The starting design is a 63-residue minibinder that rests its first two helices, and the loop between them, against an NADPH-dependent oxidoreductase from Streptococcus. Every structure and binding effect described here is computed, not measured.

Target sequence: MKLLGIVDTSTSFSYNRLLMAFIRDRFGLAFDFELIEIEELPLFNQDESREQYPILQELTESISAADGIILAIEEHNHSLTPNLKSLLEWFSYQQSPFKNKPIMLVGASLNEHIPQKAQEDLKQILAAPGLKAWLMSDKPFFLKSAPAAFDENGQINEYDLITRLANNLQHFIRFIHLADSFTEK

Starting binder sequence: NDADELIEKYKNAIVNELVEIDDEEIREEFIKNIVKMIAENSGLSPEQIDQLIQLVYDELEKL

The site combines a helical stretch of the target, from His171 to Phe182, with a neighbouring loop, from Trp134 to Lys139. The binder's Tyr10, Ile14, Ile34, Met37 and Ile38 gather around target Phe182, while its Phe30 lies against His171, Phe175 and Leu178. Among the polar contacts, binder Glu17 forms a salt bridge with target Arg174, binder Lys32 forms another with target Asp138, and binder Asn33 hydrogen-bonds to the backbone of target Met136. Each candidate adds binder substitutions to the working design, the best found up to that point, and is compared with it.

Incorporating p.Tyr10Trp/p.Lys32Arg/p.Ile38Glu is predicted to reduce affinity. The candidate has no reliable placement on the target, so only the old contacts offer guidance. Tyr10 in helix 1 and Ile38 in helix 2 both touch target Phe182. Tryptophan needs more room there, and glutamate brings a charge to a nonpolar patch, whereas arginine keeps the charge that pairs with target Asp138. The glutamate is a plausible liability, but the effects cannot be separated. The starting design is retained.

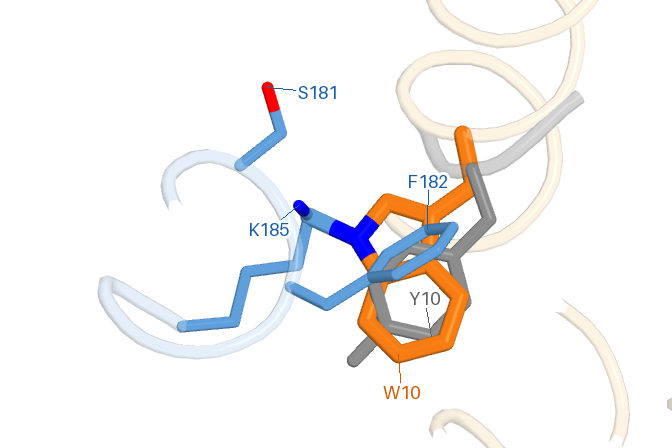
The p.Tyr10Trp substitution beside target Ser181, Phe182 and Lys185, with the old side chain in gray, the new one in orange and target residues in blue. Dashes in these pictures mark polar contacts in a single prediction; the discussion ignores those that don't recur across predictions.

Taken as a whole, the p.Tyr10Lys/p.Glu20Pro variant is expected to bind less tightly than the working design. Its position on the target is also uncertain. Lysine replaces an aromatic partner of target Phe182 with a flexible, charged chain, and proline stiffens the binder's loop where Glu20 meets target Arg174. Either could be responsible on this evidence, and the candidate is set aside.

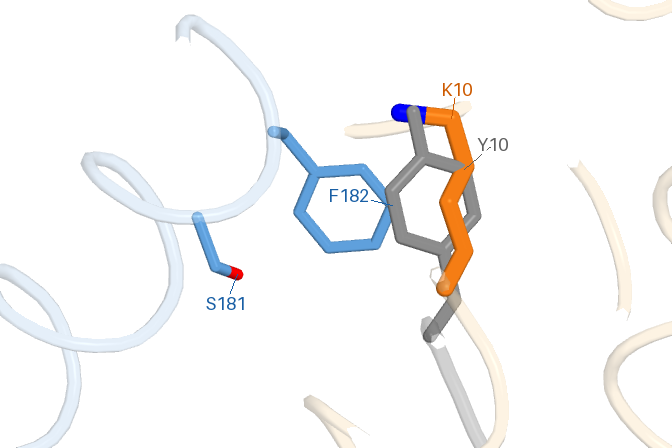
The p.Tyr10Lys substitution near target Ser181 and Phe182.

In the p.Ala13Ile/p.Glu20Pro variant, predicted recognition of the target is greatly improved. Ala13 in helix 1 only grazes target Leu178 and Ser181, whereas the longer isoleucine settles against Ser181. Pro20 maintains the contact with target Arg174 and may steady the loop. The shares of the gain are unknown, but proline is evidently acceptable here, which points to Lys10 as the likelier problem in the previous candidate. Both substitutions enter the working design.

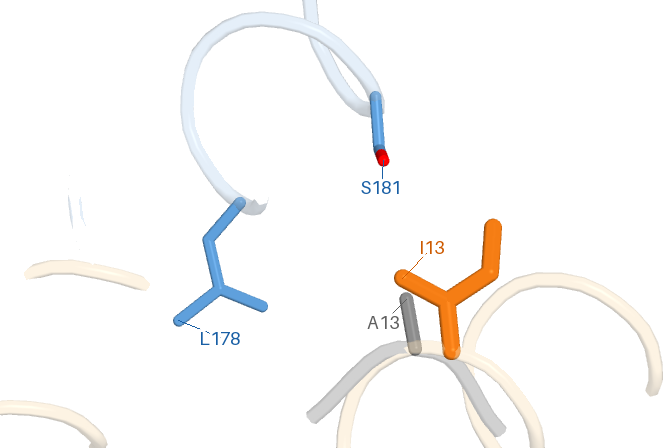
The p.Ala13Ile substitution with target Leu178 and Ser181.

Bearing p.Glu17Pro/p.Ile26Phe/p.Asn33Gln, the binder is predicted to bind much less strongly. No dependable complex emerges. Proline removes the salt bridge from Glu17 to target Arg174 and may distort helix 1, since it lacks a backbone amide hydrogen. In helix 2, phenylalanine adds bulk where Ile26 meets target His171, and glutamine lengthens a side chain that hydrogen-bonds to the backbone of target Met136. Any of these could contribute, and none is kept.

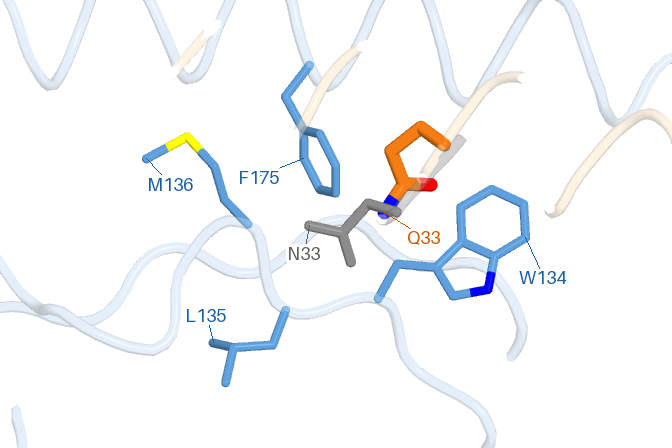
The p.Asn33Gln substitution, with the variant laid onto the earlier design's pose, near target Trp134, Leu135, Met136 and Phe175.

Incorporating p.Ile26Val is predicted to boost affinity. Valine, near the start of helix 2, rests against target His171 just as isoleucine does, so the contacts do not explain the gain. A smaller branched side chain may simply fit more comfortably beside the histidine ring. Val26 is carried forward.

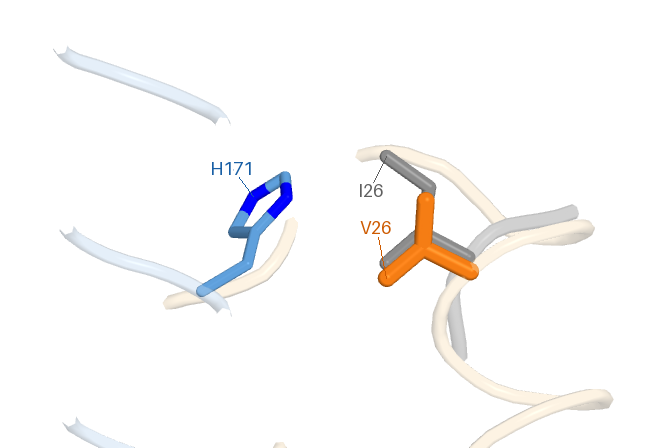
The p.Ile26Val substitution next to target His171.

Taken together, p.Asn33Leu/p.Ile38Val is expected to leave the binder holding the target far less tightly, and the modelled pose shifts. Asn33 hydrogen-bonds to the backbone of target Leu135 and Met136 and touches Phe175. Leucine cannot make those bonds and lies against target His171 and Leu178 instead, while Val38 still reaches Phe182.

In the shifted pose, binder Lys9, Ile13 and Lys36 find new contacts with target Glu184, Phe182 and Asp138, respectively. However, binder Glu17 and Pro20 lose target Arg174, and binder Ile21 leaves His171. This candidate does not show which substitution drives the movement, and the working design is unchanged.

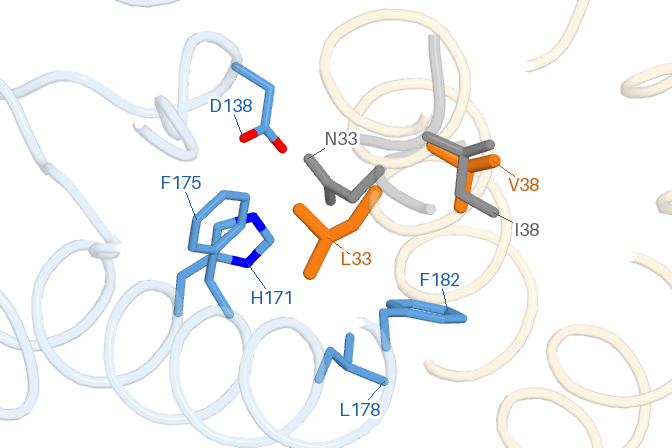
The p.Asn33Leu/p.Ile38Val substitutions, with the old binder laid onto the new pose, among target Asp138, His171, Phe175, Leu178 and Phe182.

In the p.Glu25Asp/p.Phe30Ile/p.Ile34Val variant, computed recognition of the target is better than in the working design. All three substitutions shrink side chains in helix 2. Asp25 gives up the salt bridge that Glu25 makes with target Lys139. Phe30 spreads across target Met136, His171, Arg174, Phe175 and Leu178, whereas Ile30 keeps only Met136 and Phe175. Val34 retains target Leu178 and Phe182 and adds Phe175.

Elsewhere, binder Ile13 moves from target Ser181 to Phe182, binder Met37 exchanges Phe182 for Thr183, and binder Glu17 gains a hydrogen bond to His177. Smaller side chains may let the helices seat more favorably, although no single substitution can be credited. All three are adopted.

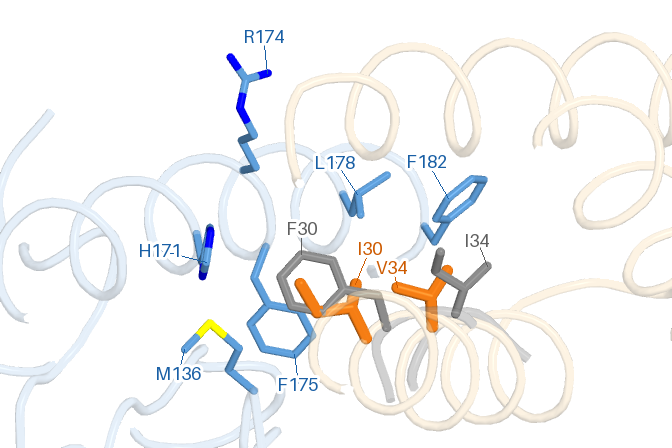
The p.Phe30Ile/p.Ile34Val substitutions facing target Met136, His171, Arg174, Phe175, Leu178 and Phe182.

Bearing p.Ile38Val alone, the binder is predicted to bind the target much more weakly. Valine still touches target Phe182, but binder Met37 loses target Thr183 and binder Ile13 regains Ser181. These changes are modest for so large an effect. The extra carbon of isoleucine probably completes the packing around the phenylalanine ring, and its removal may also account for the earlier p.Asn33Leu/p.Ile38Val result. Ile38 stays.

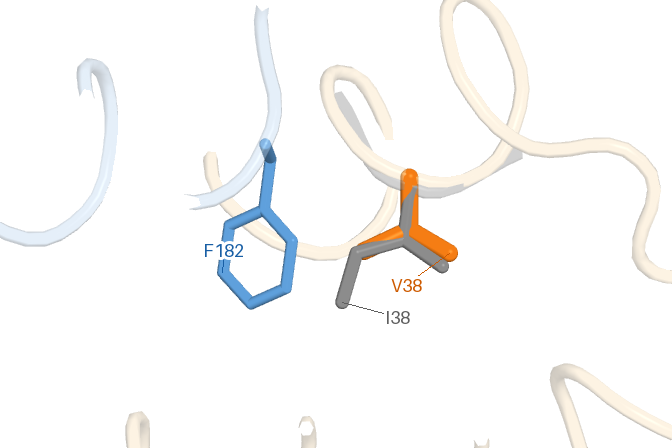
The p.Ile38Val substitution against target Phe182.

Incorporating p.Ile13Val is predicted to reduce affinity sharply. Ile13 presses on target Phe182, but valine only brushes Leu178, Ser181 and Phe182. Binder Glu17 also loses its hydrogen bond to target His177, and binder Ile30 comes away from Met136 and Phe175. A salt bridge gained between binder Lys32 and target Asp138 does not compensate. Valine, like the original alanine, appears too short to reach the target properly, so Ile13 is retained.

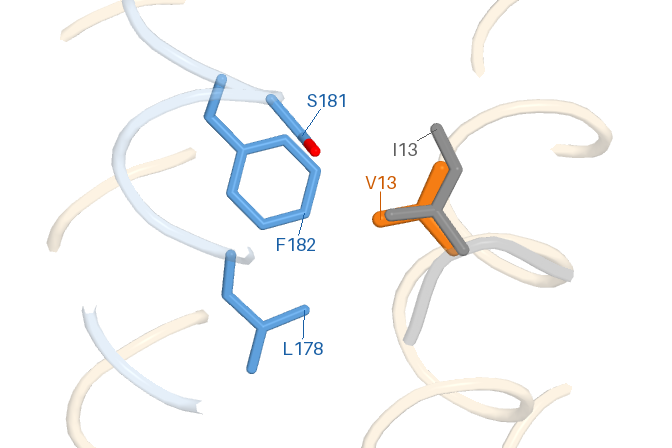
The p.Ile13Val substitution near target Leu178, Ser181 and Phe182.

Taken as a pair, p.Glu17Leu/p.Ile30Val is expected to give much looser binding than the working design. The binder cannot be placed with confidence. Leucine could in principle preserve the packing of Glu17 against target His177 and Leu178, but not its salt bridge to Arg174 or its hydrogen bond to His177. Valine shortens the side chain that covers target Met136 and Phe175. Both candidates that replace Glu17 fare badly, which suggests that it is an anchor, though each carries other changes. Neither substitution is kept.

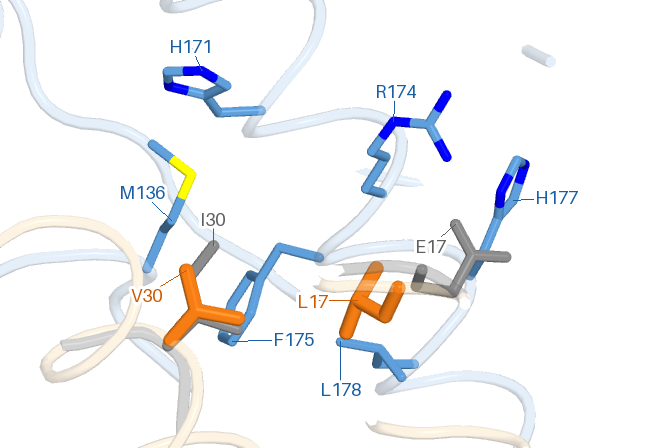
The p.Glu17Leu/p.Ile30Val substitutions, with the variant laid onto the earlier design's pose, near target Met136, Arg174, Phe175, His177 and Leu178.

In the p.Asn16Glu variant, predicted recognition of the target is about equal to that of the working design. This helix 1 position makes only glancing contact with target Arg174, with either side chain. The added negative charge forms no salt bridge, presumably because it sits too far to the side. Asn16 remains.

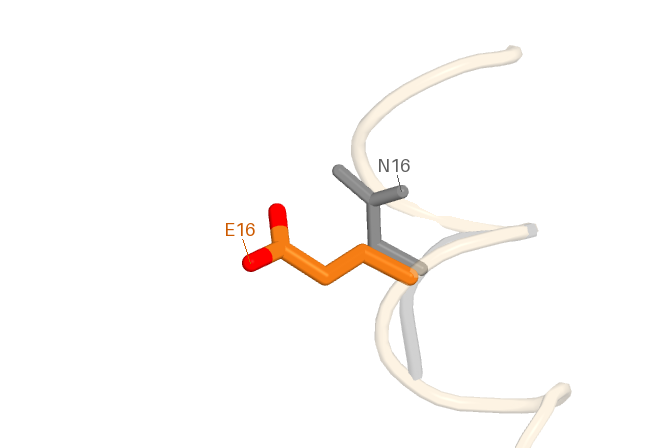
The p.Asn16Glu substitution, with no target residue close enough to be drawn.

Bearing p.Ile30Leu/p.Asn33Thr, the binder is predicted to bind with roughly unchanged strength. Leu30 covers target Met136 and Phe175 as isoleucine does. Thr33 stays on Phe175 but lacks the hydrogen bonds from Asn33 to the backbone of target Leu135 and Met136, and binder Ile13 picks up target Ser181. Those hydrogen bonds therefore seem dispensable, unless the other changes offset their loss. The working design stands.

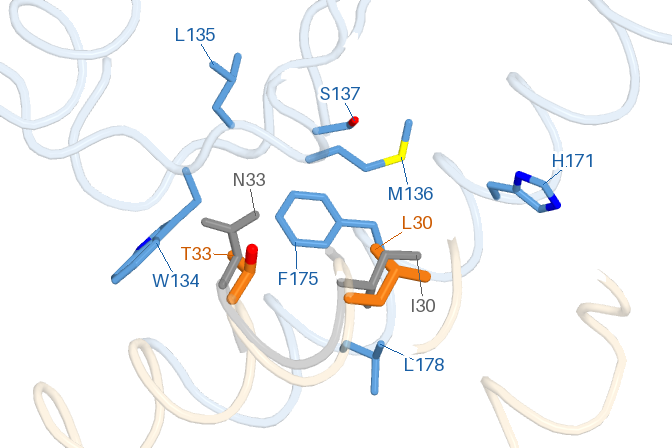
The p.Ile30Leu/p.Asn33Thr substitutions beside target Leu135, Met136 and Phe175 and their neighbours.

Incorporating p.Asn33Leu/p.Lys62Arg is predicted to raise affinity. Leu33 trades the backbone hydrogen bonds of asparagine for nonpolar contact with target Met136, while remaining on Phe175. Binder Asp23 and Asp25 now engage target Lys139, with Asp23 gaining a salt bridge, and binder Glu29 stops packing against target Ser137. Position 62, in helix 3, has no stable target contact as lysine or arginine, so leucine is the likelier source of the gain, although it is not tested alone. Unlike the earlier Leu33 candidate, this one keeps Ile38 and has smaller side chains at positions 30 and 34. Both substitutions join the working design.

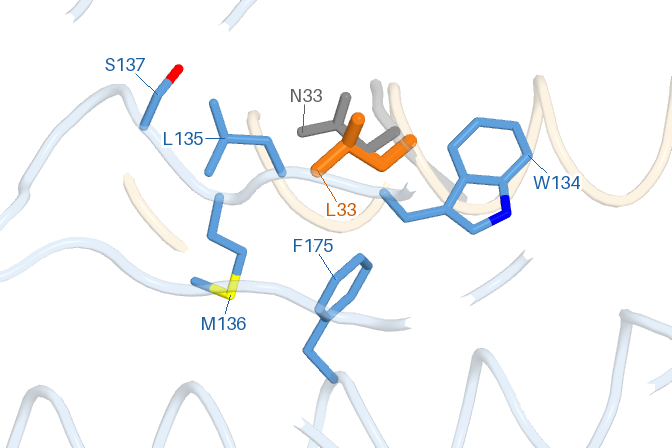
The p.Asn33Leu substitution among target Trp134, Leu135, Met136, Ser137 and Phe175.

Taken as a whole, the p.Ala3Val/p.Leu33Lys variant is expected to bind far less tightly than the working design. It adopts a different pose, in which Lys33 has no lasting contact with the target. Position 3, at the start of helix 1, is away from the interface before and after the change. The probable cause is the cost of burying a charge where leucine covers target Met136 and Phe175. The candidate is discarded.

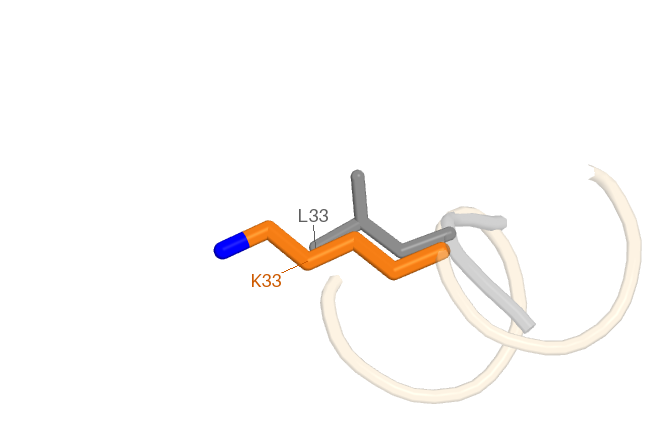
The p.Leu33Lys substitution, with the old binder laid onto the new pose and no target residue close enough to be drawn.

In the p.Leu18Gln/p.Leu33Gln variant, predicted recognition of the target is far poorer than in the working design. No trustworthy pose is obtained. Leu18 in helix 1 makes only slight contact with target Leu178, but may help hold the binder's own core together. Gln33 puts a long polar side chain where leucine meets target Met136 and Phe175. Either loss of nonpolar surface could matter, and both leucines are kept.

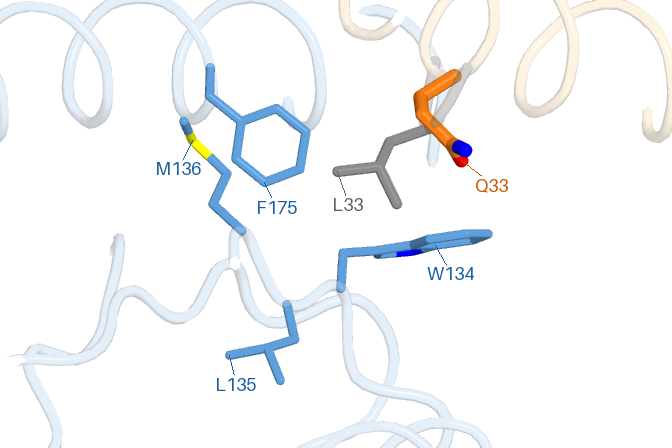
The p.Leu33Gln substitution, with the variant laid onto the earlier design's pose, near target Trp134, Leu135, Met136 and Phe175.

The best design overall carries p.Ala13Ile/p.Glu20Pro/p.Glu25Asp/p.Ile26Val/p.Phe30Ile/p.Asn33Leu/p.Ile34Val/p.Lys62Arg. It is predicted to bind far better than the starting design, and its interface is modelled with confidence.

Final binder sequence: NDADELIEKYKNIIVNELVPIDDEDVREEIIKLVVKMIAENSGLSPEQIDQLIQLVYDELERL

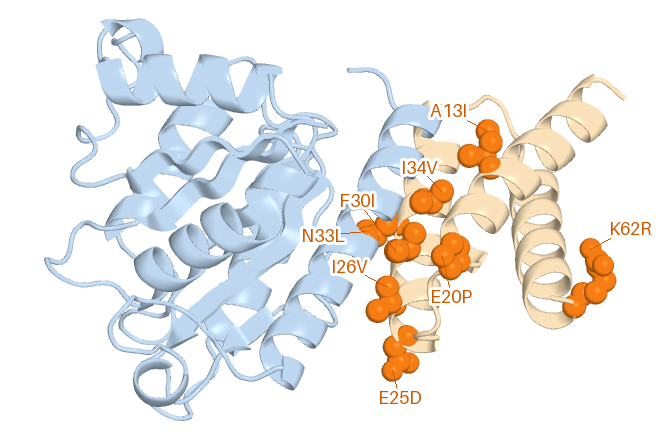
The whole final complex, with the target in pale blue, the binder in pale orange and side chains that differ from the start as orange spheres.

The predictions favor a binder that covers the nonpolar surface of this site with closely fitted side chains. Target Phe182 is surrounded by binder Tyr10, Ile13, Ile14, Val34 and Ile38. The clearest evidence concerns positions 13 and 38, where isoleucine is strongly preferred to valine. Target Met136 and Phe175 suit medium aliphatic residues, with isoleucine or probably leucine at binder position 30 and leucine at 33, while binder Met37 spans target Trp134, Phe175, Ala179 and Thr183. Bulk is not always an advantage, since valine is preferred to isoleucine at position 26, against target His171.

Around this core, the favored arrangement pairs binder Glu17 with target Arg174 and His177, places binder Pro20 and Ile21 against Arg174, and sets binder Asp23 and Asp25 beside target Lys139. The predictions argue against shortening Ile13 or Ile38. Less directly, because these changes occur only in combination, they also discourage replacing Glu17, placing charges at positions 10 or 38, and putting lysine or glutamine at position 33.